Side-chain choices for a minibinder against a DUF3237 protein

The target is a DUF3237 domain-containing protein, or possibly one domain of it.

Target sequence: MSYEKIFEYDLEITSVIEYGASMEAVLAGRQSVPLHGAQFDVALAGSIKGRMTGTIRGIDYMRVRADGRRELDLRATIETEDGSRIAFSADGVGTPRDGEPIVDLAVKIDLTTAAAGYAWINARPAWGAGYANLATGKIHIDAYLH

Starting minibinder, 88 residues: GPRLTPEEADIFAAAFIQIVRLGTPRFRREAARSAAEALLSPDMPDAFYRRAKDFLEFGGGVDREIYRVVRRAFRRARPDVPVREAYR

Modelled complex:
């Protein structure tokens, strides 16, 4: 068996709930991160294509720790074009690129569904790599199954 | 299904390394285990192994048990490749 790219998804930030700190200022380095961390609930929506095709919508319960670490925690729903719903969970990290408004993303993707056409997603872990463009609010992830 | 290209394998290795360094303890262990399984895959492109070698040589500050998981898999997969290890 070998690794296989199974899908990719593209998300846009649709809204942000801030908890006393500005997400823009914290991520730009203009505001320090409190010792207890900063929380941002980032609503996201977009599309997925590959071995499943459809829409994806959810919230990233992102935490930024005092050392600058960006902990990603996306909970979403995939609605496939053929009428199935897949529960989507991604946990991971973001690493800013020096001098660019780009954050490199690495995530563990957990998918759950009882839909028979997608039973293959329940068998093995999926992993994602991609980026967020902070200037545009756009996110791209390629996902791989092993 | 389709195999990873060398570019995809490089990106995939980088993703595991990011999580191993920066993830929660649970996800760091899961990423290390998955990377070890990938290193032992007969069809993984060389780009993955080059990233893994760099990790082993320049990976200071990572949990030593996590480092050893990757090291053991690399040594089994590439026994003739010398590695100047980050840990003693």
């Amino acid at each position: 068996m070998s690794y296989e790219k199974i899908f990719e998804y593209d998300l846009e930030i649709t809204s942000v709930i801030e908890y006393g700190a500005s997400m823009e200022a914290v991520l730009a380095g203009r505001q320090s991160v409190p010792l207890h961390g900063a929380q941002f609930d980032v609503a996201l929506a977009g599309s997925i294509k590959g071995r499943m095709t459809g829409t994806i919508r959810g919230i990233d319960y992102m935490r930024v720790r005092a050392d600058g670490r960006r902990e990603l925690d996306l909970r979403a729903t995939i609605e496939t074009e053929d009428g199935s719903r897949i529960a989507f969970s991604a946990d991971g990290v973001g690493t800013p690129r020096d001098g660019e408004p780009i954050v490199d993303l690495a995530v563990k993707i957990d998918l759950t569904t009882a839909a028979a056409g997608y039973a293959w997603i329940n068998a093995r872990p999926a992993w994602g790599a991609g980026y967020a463009n902070l200037a545009t609010g756009k996110i791209h992830i390629d996902a791989y199954l092993h | 299904g389709p195999r990873l290209t060398p570019e995809e394998a490089d990106i995939f290795a980088a993703a595991f390394i990011q999580i191993v360094r920066l993830g929660t303890p649970r996800f760091r262990r899961e990423a290390a285990r998955s990377a070890a399984e990938a290193l032992l895959s007969p069809d993984m492109p060389d780009a993955f192994y080059r990233r893994a070698k760099d990790f082993l040589e320049f990976g200071g500050g990572v949990d030593r048990e996590i480092y050893r998981v990757v090291r053991r898999a690399f040594r089994r997969a590439r026994p003739d490749v010398p590695v100047r290890e980050a840990y003693r």

The target's site spans strands bearing Val93, Ala106, Lys108, Trp127 and Tyr144, along with loop residues such as Tyr3 and His146. All structures and outcomes here are computed, not measured in an assay.

Edited residues are always the binder's, and the partners they touch are the target's. Each variant is built on and compared with the baseline, the best design so far.

What follows from leucine in place of Phe12 and tyrosine in place of Glu85? Phe12, in helix 1, touches Tyr3, Trp127 and Tyr144; loop residue Glu85 has no lasting partner.

Prediction: Modelled binding is greatly improved, and both edits enter the baseline. Leu12 keeps the two tyrosines and releases Trp127, while binder Glu37 gains a salt bridge to Arg124. Tyr85 makes no lasting contact, so position 12 is the likelier cause, though not isolated here.

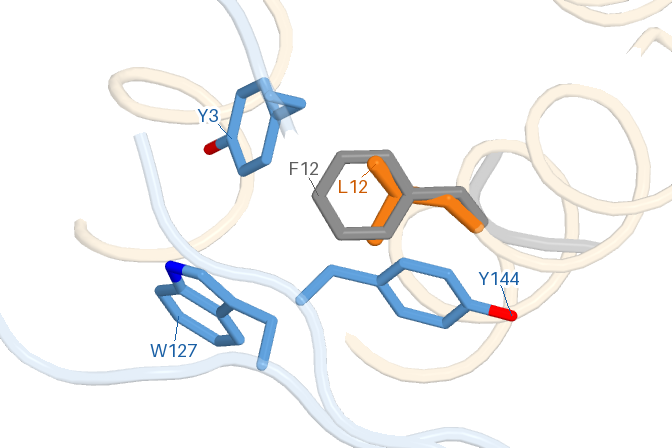
Leucine in place of Phe12 near target Tyr3, Trp127 and Tyr144, with the old side chain gray, the new orange and the target blue. Here and below, any dashes link polar atoms that lie close in one sampled model; the description keeps to bonds found in a majority of the models.

What about tyrosine in place of Leu4 and lysine in place of Glu37? Loop residue Leu4 lies against Tyr3, Glu4 and Tyr144; Glu37, in helix 2, pairs with Arg124.

Prediction: This variant is far less likely to bind, by the model. Tyr4 adds a hydrogen bond to the Leu145 backbone, and Lys37 trades the salt bridge for a hydrogen bond to His146. Added bulk or reversed charge could be responsible.

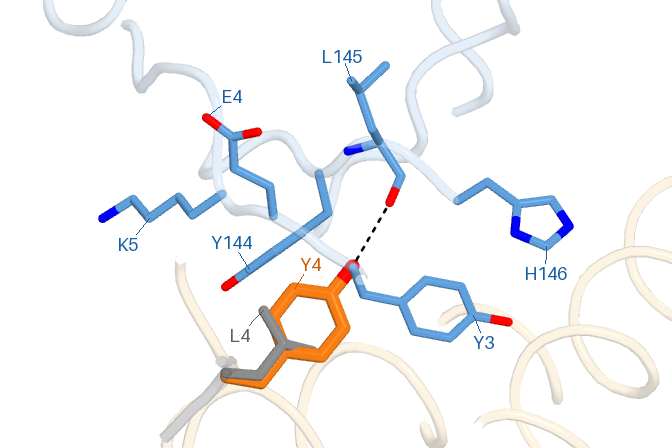
Tyrosine in place of Leu4, near target Tyr3, Glu4, Tyr144 and Leu145.

How does proline in place of Leu22 fare? This helix 1 leucine touches Val93, and its backbone hydrogen-bonds to Arg69.

Prediction: Predicted binding is sharply reduced, and the binder cannot be placed reliably. Proline lacks an amide hydrogen and constrains the backbone, so it may distort the helix.

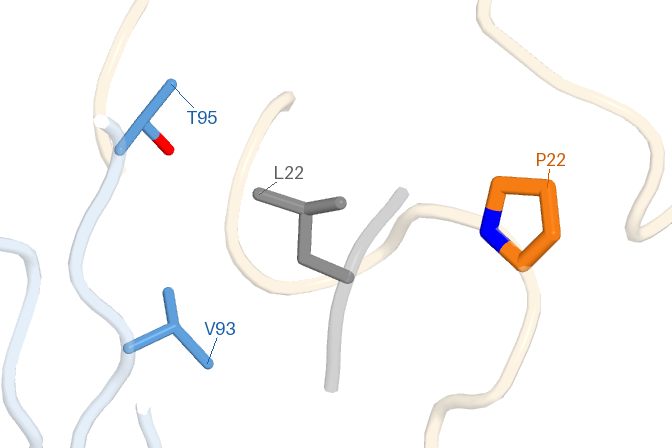
Proline in place of Leu22, overlaid on the baseline's pose near target Val93 and Thr95.

What happens with aspartate in place of Pro2 and isoleucine in place of Asp43? Both sit in loops, where Pro2 rests on Glu4 and Asp43 grazes Ser2.

Prediction: The pair is predicted to destabilize the complex severely. No dependable arrangement emerges, so repulsion between Asp2 and target Glu4 is only a guess.

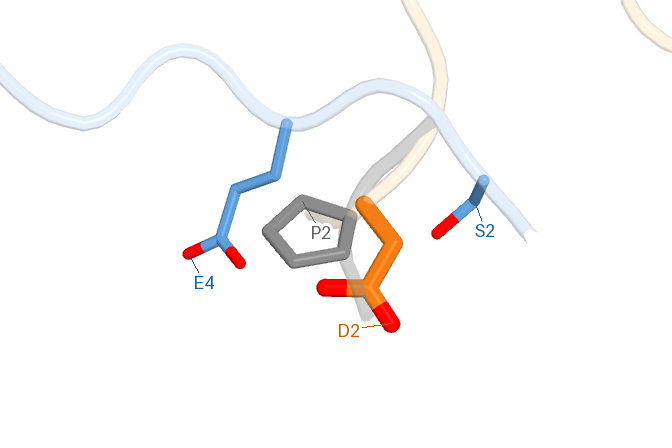
Aspartate in place of Pro2, near target Ser2 and Glu4.

And phenylalanine in place of Pro2, beside Glu4, with asparagine in place of Gln18? From helix 1, Gln18 touches Val93 and Ala106 and hydrogen-bonds to Thr95 and the Asp104 backbone.

Prediction: Computed binding is greatly reduced, with the binder's placement uncertain. The shorter amide may miss its partners, or the new ring may fit poorly.

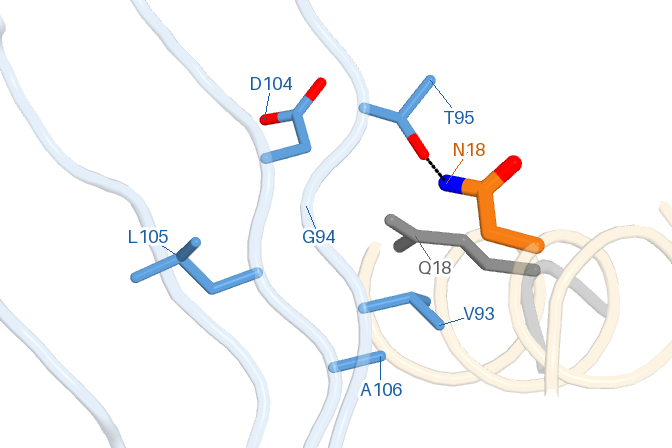
Asparagine in place of Gln18, near target Val93, Thr95, Asp104 and Ala106.

What comes of serine in place of Ala15 and leucine in place of Glu30? Ala15, in helix 1, meets Ala106; Glu30, in helix 2, forms a salt bridge with Lys108.

Prediction: Modelled binding is reduced. Both residues keep their neighbors, but the bridge disappears. That loss, or a hydroxyl against a nonpolar patch, may be the cost.

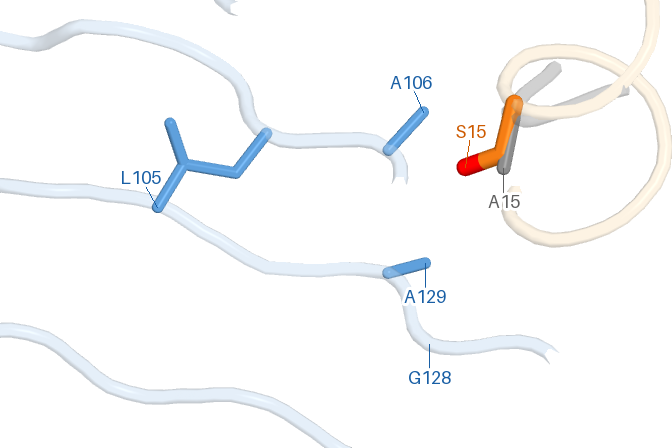
Serine in place of Ala15, near target Ala106 and Ala129.

What about valine in place of Ile11 and tyrosine in place of Phe27? Ile11, in helix 1, brushes Ala129 and Tyr144; Phe27, in helix 2, covers Asp91, Gly92, Val93, Lys108 and Trp127.

Prediction: By the model, binding is much less likely. Val11 stays peripheral, while Tyr27 hydrogen-bonds to Asp91 and loses the other partners. Its hydroxyl may draw the ring out of position.

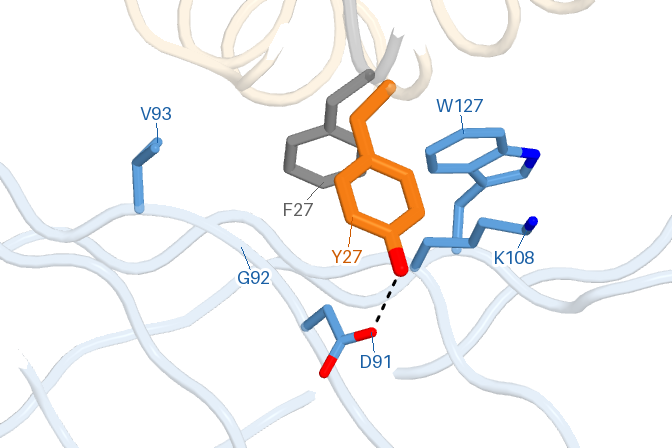
Tyrosine in place of Phe27, near target Asp91, Lys108 and Trp127.

What does phenylalanine in place of Pro42 do? This loop proline only skims Met1.

Prediction: Predicted binding is essentially unchanged, so the baseline stands. Phe42 finds no steady partner, probably because it lies at the rim of the interface.

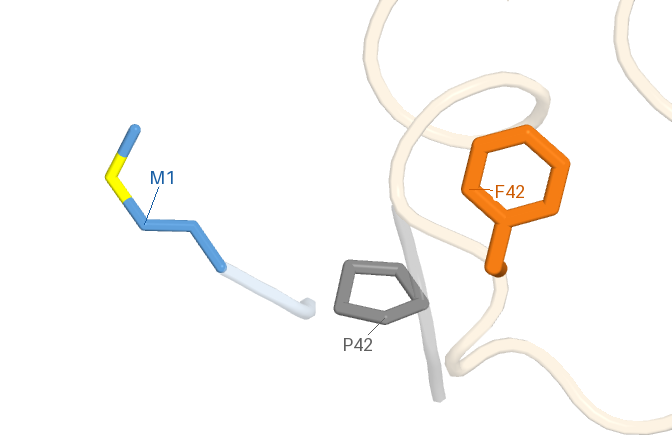
Phenylalanine in place of Pro42, near target Met1.

How does leucine in place of Phe27 fare? The ring spans Asp91, Gly92, Val93, Lys108 and Trp127.

Prediction: The edit is predicted to stabilize the complex and joins the baseline. Leu27 keeps every partner but Val93, while binder Ile19 gains Val107 and binder Glu30 gains Trp127. A smaller nonpolar side chain may let the helices settle closer.

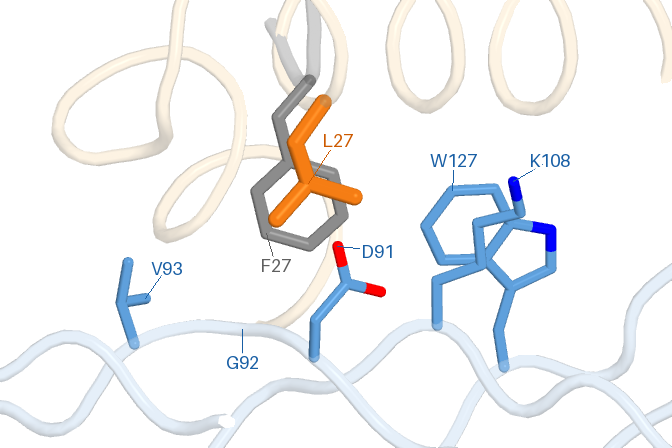
Leucine in place of Phe27, near target Asp91, Val93, Lys108 and Trp127.

What about lysine in place of Thr24, a loop residue just within reach of Glu71?

Prediction: Computed binding stays level, and the edit is not kept. Lys24 lies against Glu71 without a salt bridge; nearby opposite charges need not pair.

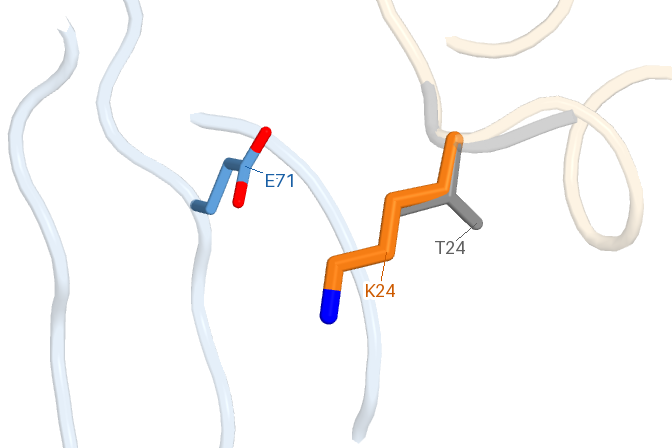
Lysine in place of Thr24, near target Glu71.

What follows from methionine in place of Leu12 and lysine in place of Phe16? These helix 1 residues share Tyr3, with Leu12 also touching Tyr144 and Phe16 touching Trp127.

Prediction: The model finds this variant less likely to bind. Both new residues touch Trp127 but lose Tyr3, and binder Leu27 and Glu30 lose Trp127. Either edit could disturb this nonpolar cluster, where a charge is probably costly.

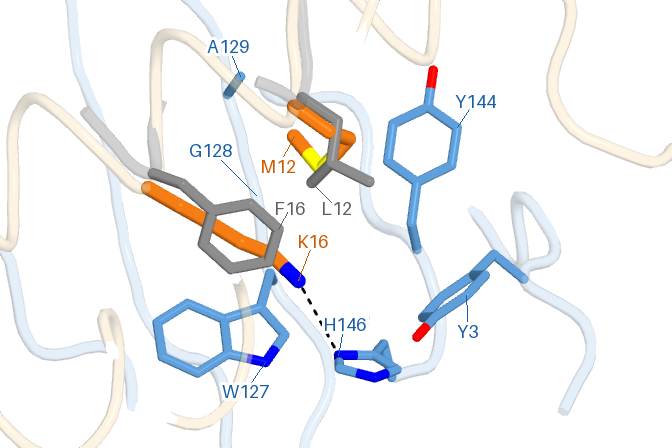
Methionine in place of Leu12 and lysine in place of Phe16, near target Tyr3, Trp127 and Tyr144.

What does valine in place of Ala38 do where helix 2 meets Tyr3?

Prediction: Modelled binding is about the same, and alanine stays. Val38 still touches Tyr3, suggesting room for a little bulk, although binder Ser41 loses its hydrogen bond to the Met1 backbone.

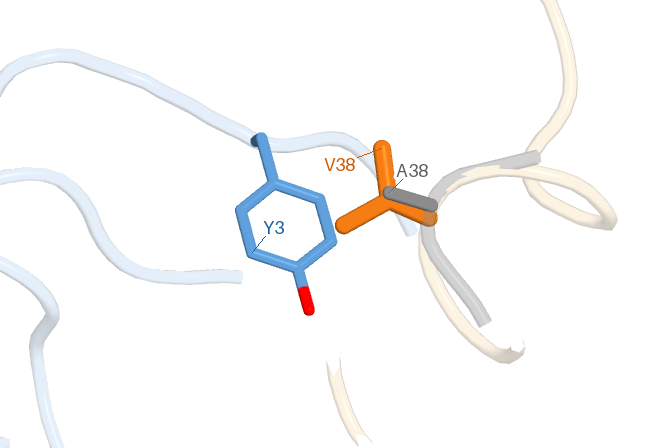
Valine in place of Ala38, near target Tyr3.

And arginine in place of Glu37, which pairs with Arg124 and leans on His146?

Prediction: Predicted binding hardly moves, leaving the baseline as it is. Arg37 keeps His146 but loses the bridge, and binder Ser41 gains a hydrogen bond to His146. The bridge may be worth little, or the new bond may compensate.

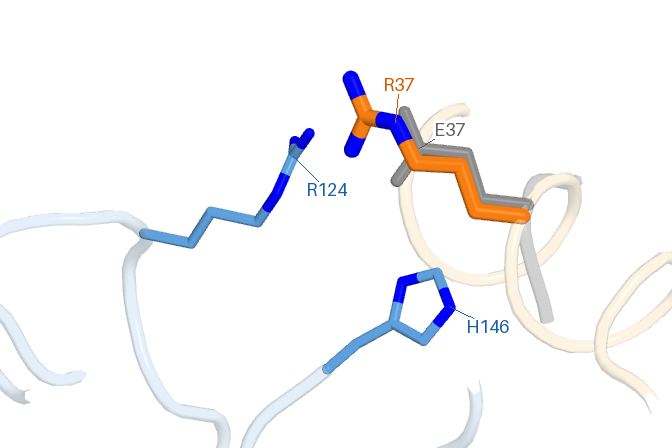
Arginine in place of Glu37, near target Arg124 and His146.

What comes of histidine in place of Arg26 and asparagine in place of Ser34? In helix 2, Arg26 sits near the similarly charged Lys108, and Ser34 touches and hydrogen-bonds to Trp127.

Prediction: Binding is about as likely as before, by the model, and neither edit is kept. Asn34 preserves serine's contacts, His26 has no steady partner, and binder Leu27 loses Trp127. Any relief of repulsion seems small or offset.

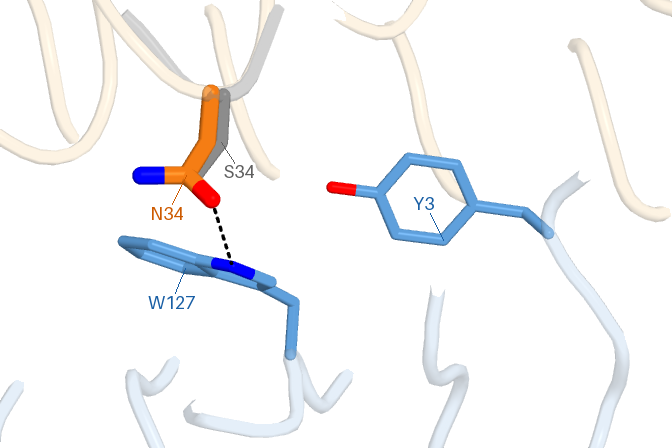
Asparagine in place of Ser34, near target Tyr3 and Trp127.

How does phenylalanine in place of Leu12 fare in this baseline, where leucine contacts Tyr3 and Tyr144?

Prediction: Computed binding is reduced, although the ring adds Trp127 to those partners. This single edit isolates a preference for leucine. The contacts do not explain it, though crowding is possible.

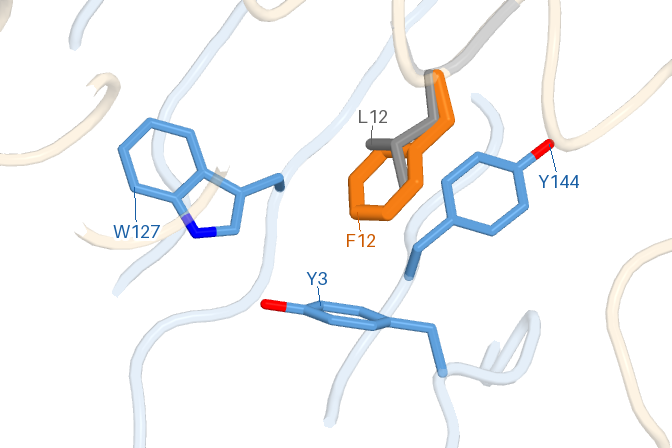
Phenylalanine in place of Leu12, near target Tyr3, Trp127 and Tyr144.

What about asparagine in place of Glu30, which touches Trp127 and forms a salt bridge with Lys108?

Prediction: Modelled binding is effectively unchanged, and glutamate stays. Asn30 touches both partners without the bridge, so the charge looks dispensable. That casts suspicion on Ser15 in its earlier pairing with Leu30.

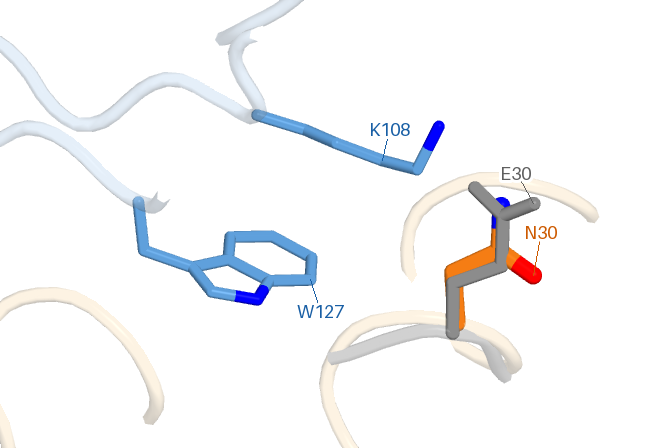
Asparagine in place of Glu30, near target Lys108 and Trp127.

What happens with valine in place of Pro2 and methionine in place of Glu30? Pro2 meets Glu4, while Glu30 meets Lys108 and Trp127.

Prediction: The complex is predicted to be about as stable, so the baseline holds. Val2 grazes Tyr3 and Glu4; Met30 keeps both neighbors, again suggesting that packing suffices there.

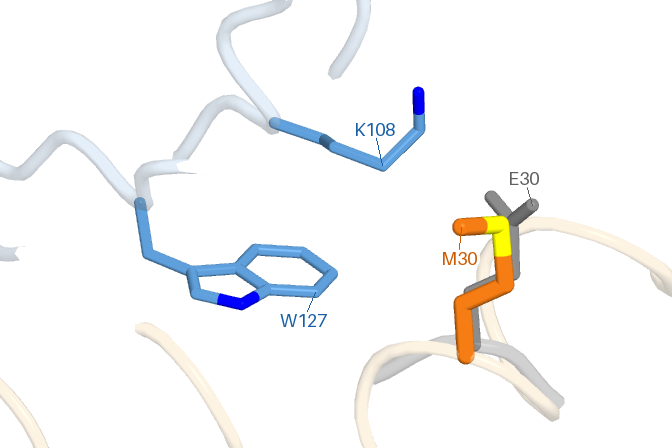
Methionine in place of Glu30, near target Lys108 and Trp127.

What follows from valine in place of Phe16 and tyrosine in place of Glu30? Both old residues touch Trp127, with Phe16 also reaching Tyr3 and Glu30 reaching Lys108.

Prediction: Predicted binding is reduced. Val16 loses Tyr3, while Tyr30 gives up the salt bridge and hydrogen-bonds to His146. Both variants lacking Phe16 lose that Tyr3 contact, which implicates the ring without isolating it.

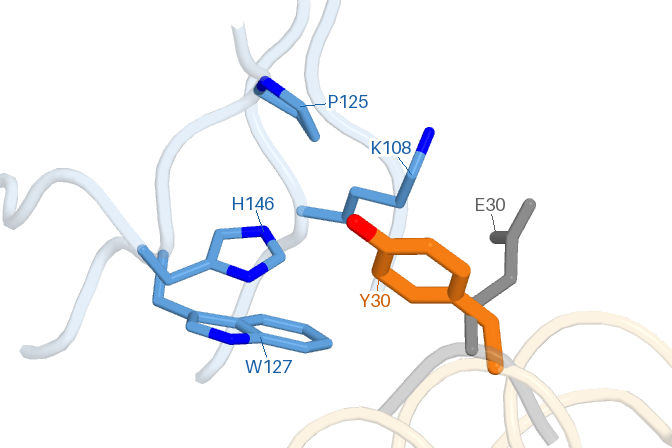
Tyrosine in place of Glu30, near target Lys108, Trp127 and His146.

The best design carries Leu12, Leu27 and Tyr85, and its predicted binding is greatly improved over the start.

Final sequence: GPRLTPEEADILAAAFIQIVRLGTPRLRREAARSAAEALLSPDMPDAFYRRAKDFLEFGGGVDREIYRVVRRAFRRARPDVPVRYAYR

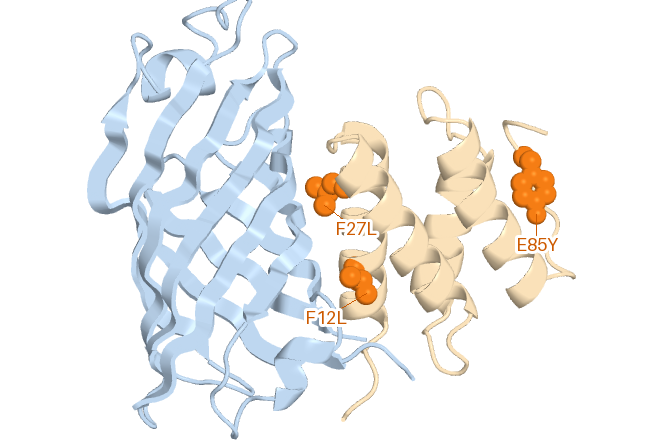
The final complex, target pale blue and binder pale orange, with side chains that differ from the start as orange spheres.

The predictions favor a largely nonpolar binder face, with Leu4, Leu12, Phe16, Ile19, Leu22 and Leu27 covering the target from Tyr3 and Tyr144 across Trp127 to Val93. Single edits favor leucine over phenylalanine at binder positions 12 and 27. Paired edits suggest, less firmly, keeping Leu4, a small Ala15, an aromatic Phe16 and the hydrogen-bonding reach of Gln18.

Binder positions 24, 30, 37, 38 and 42 tolerate some change, and neither salt bridge appears essential. The predictions argue against proline at 22 and, with less certainty, against tyrosine at 27 or an acidic residue at 2, beside target Glu4.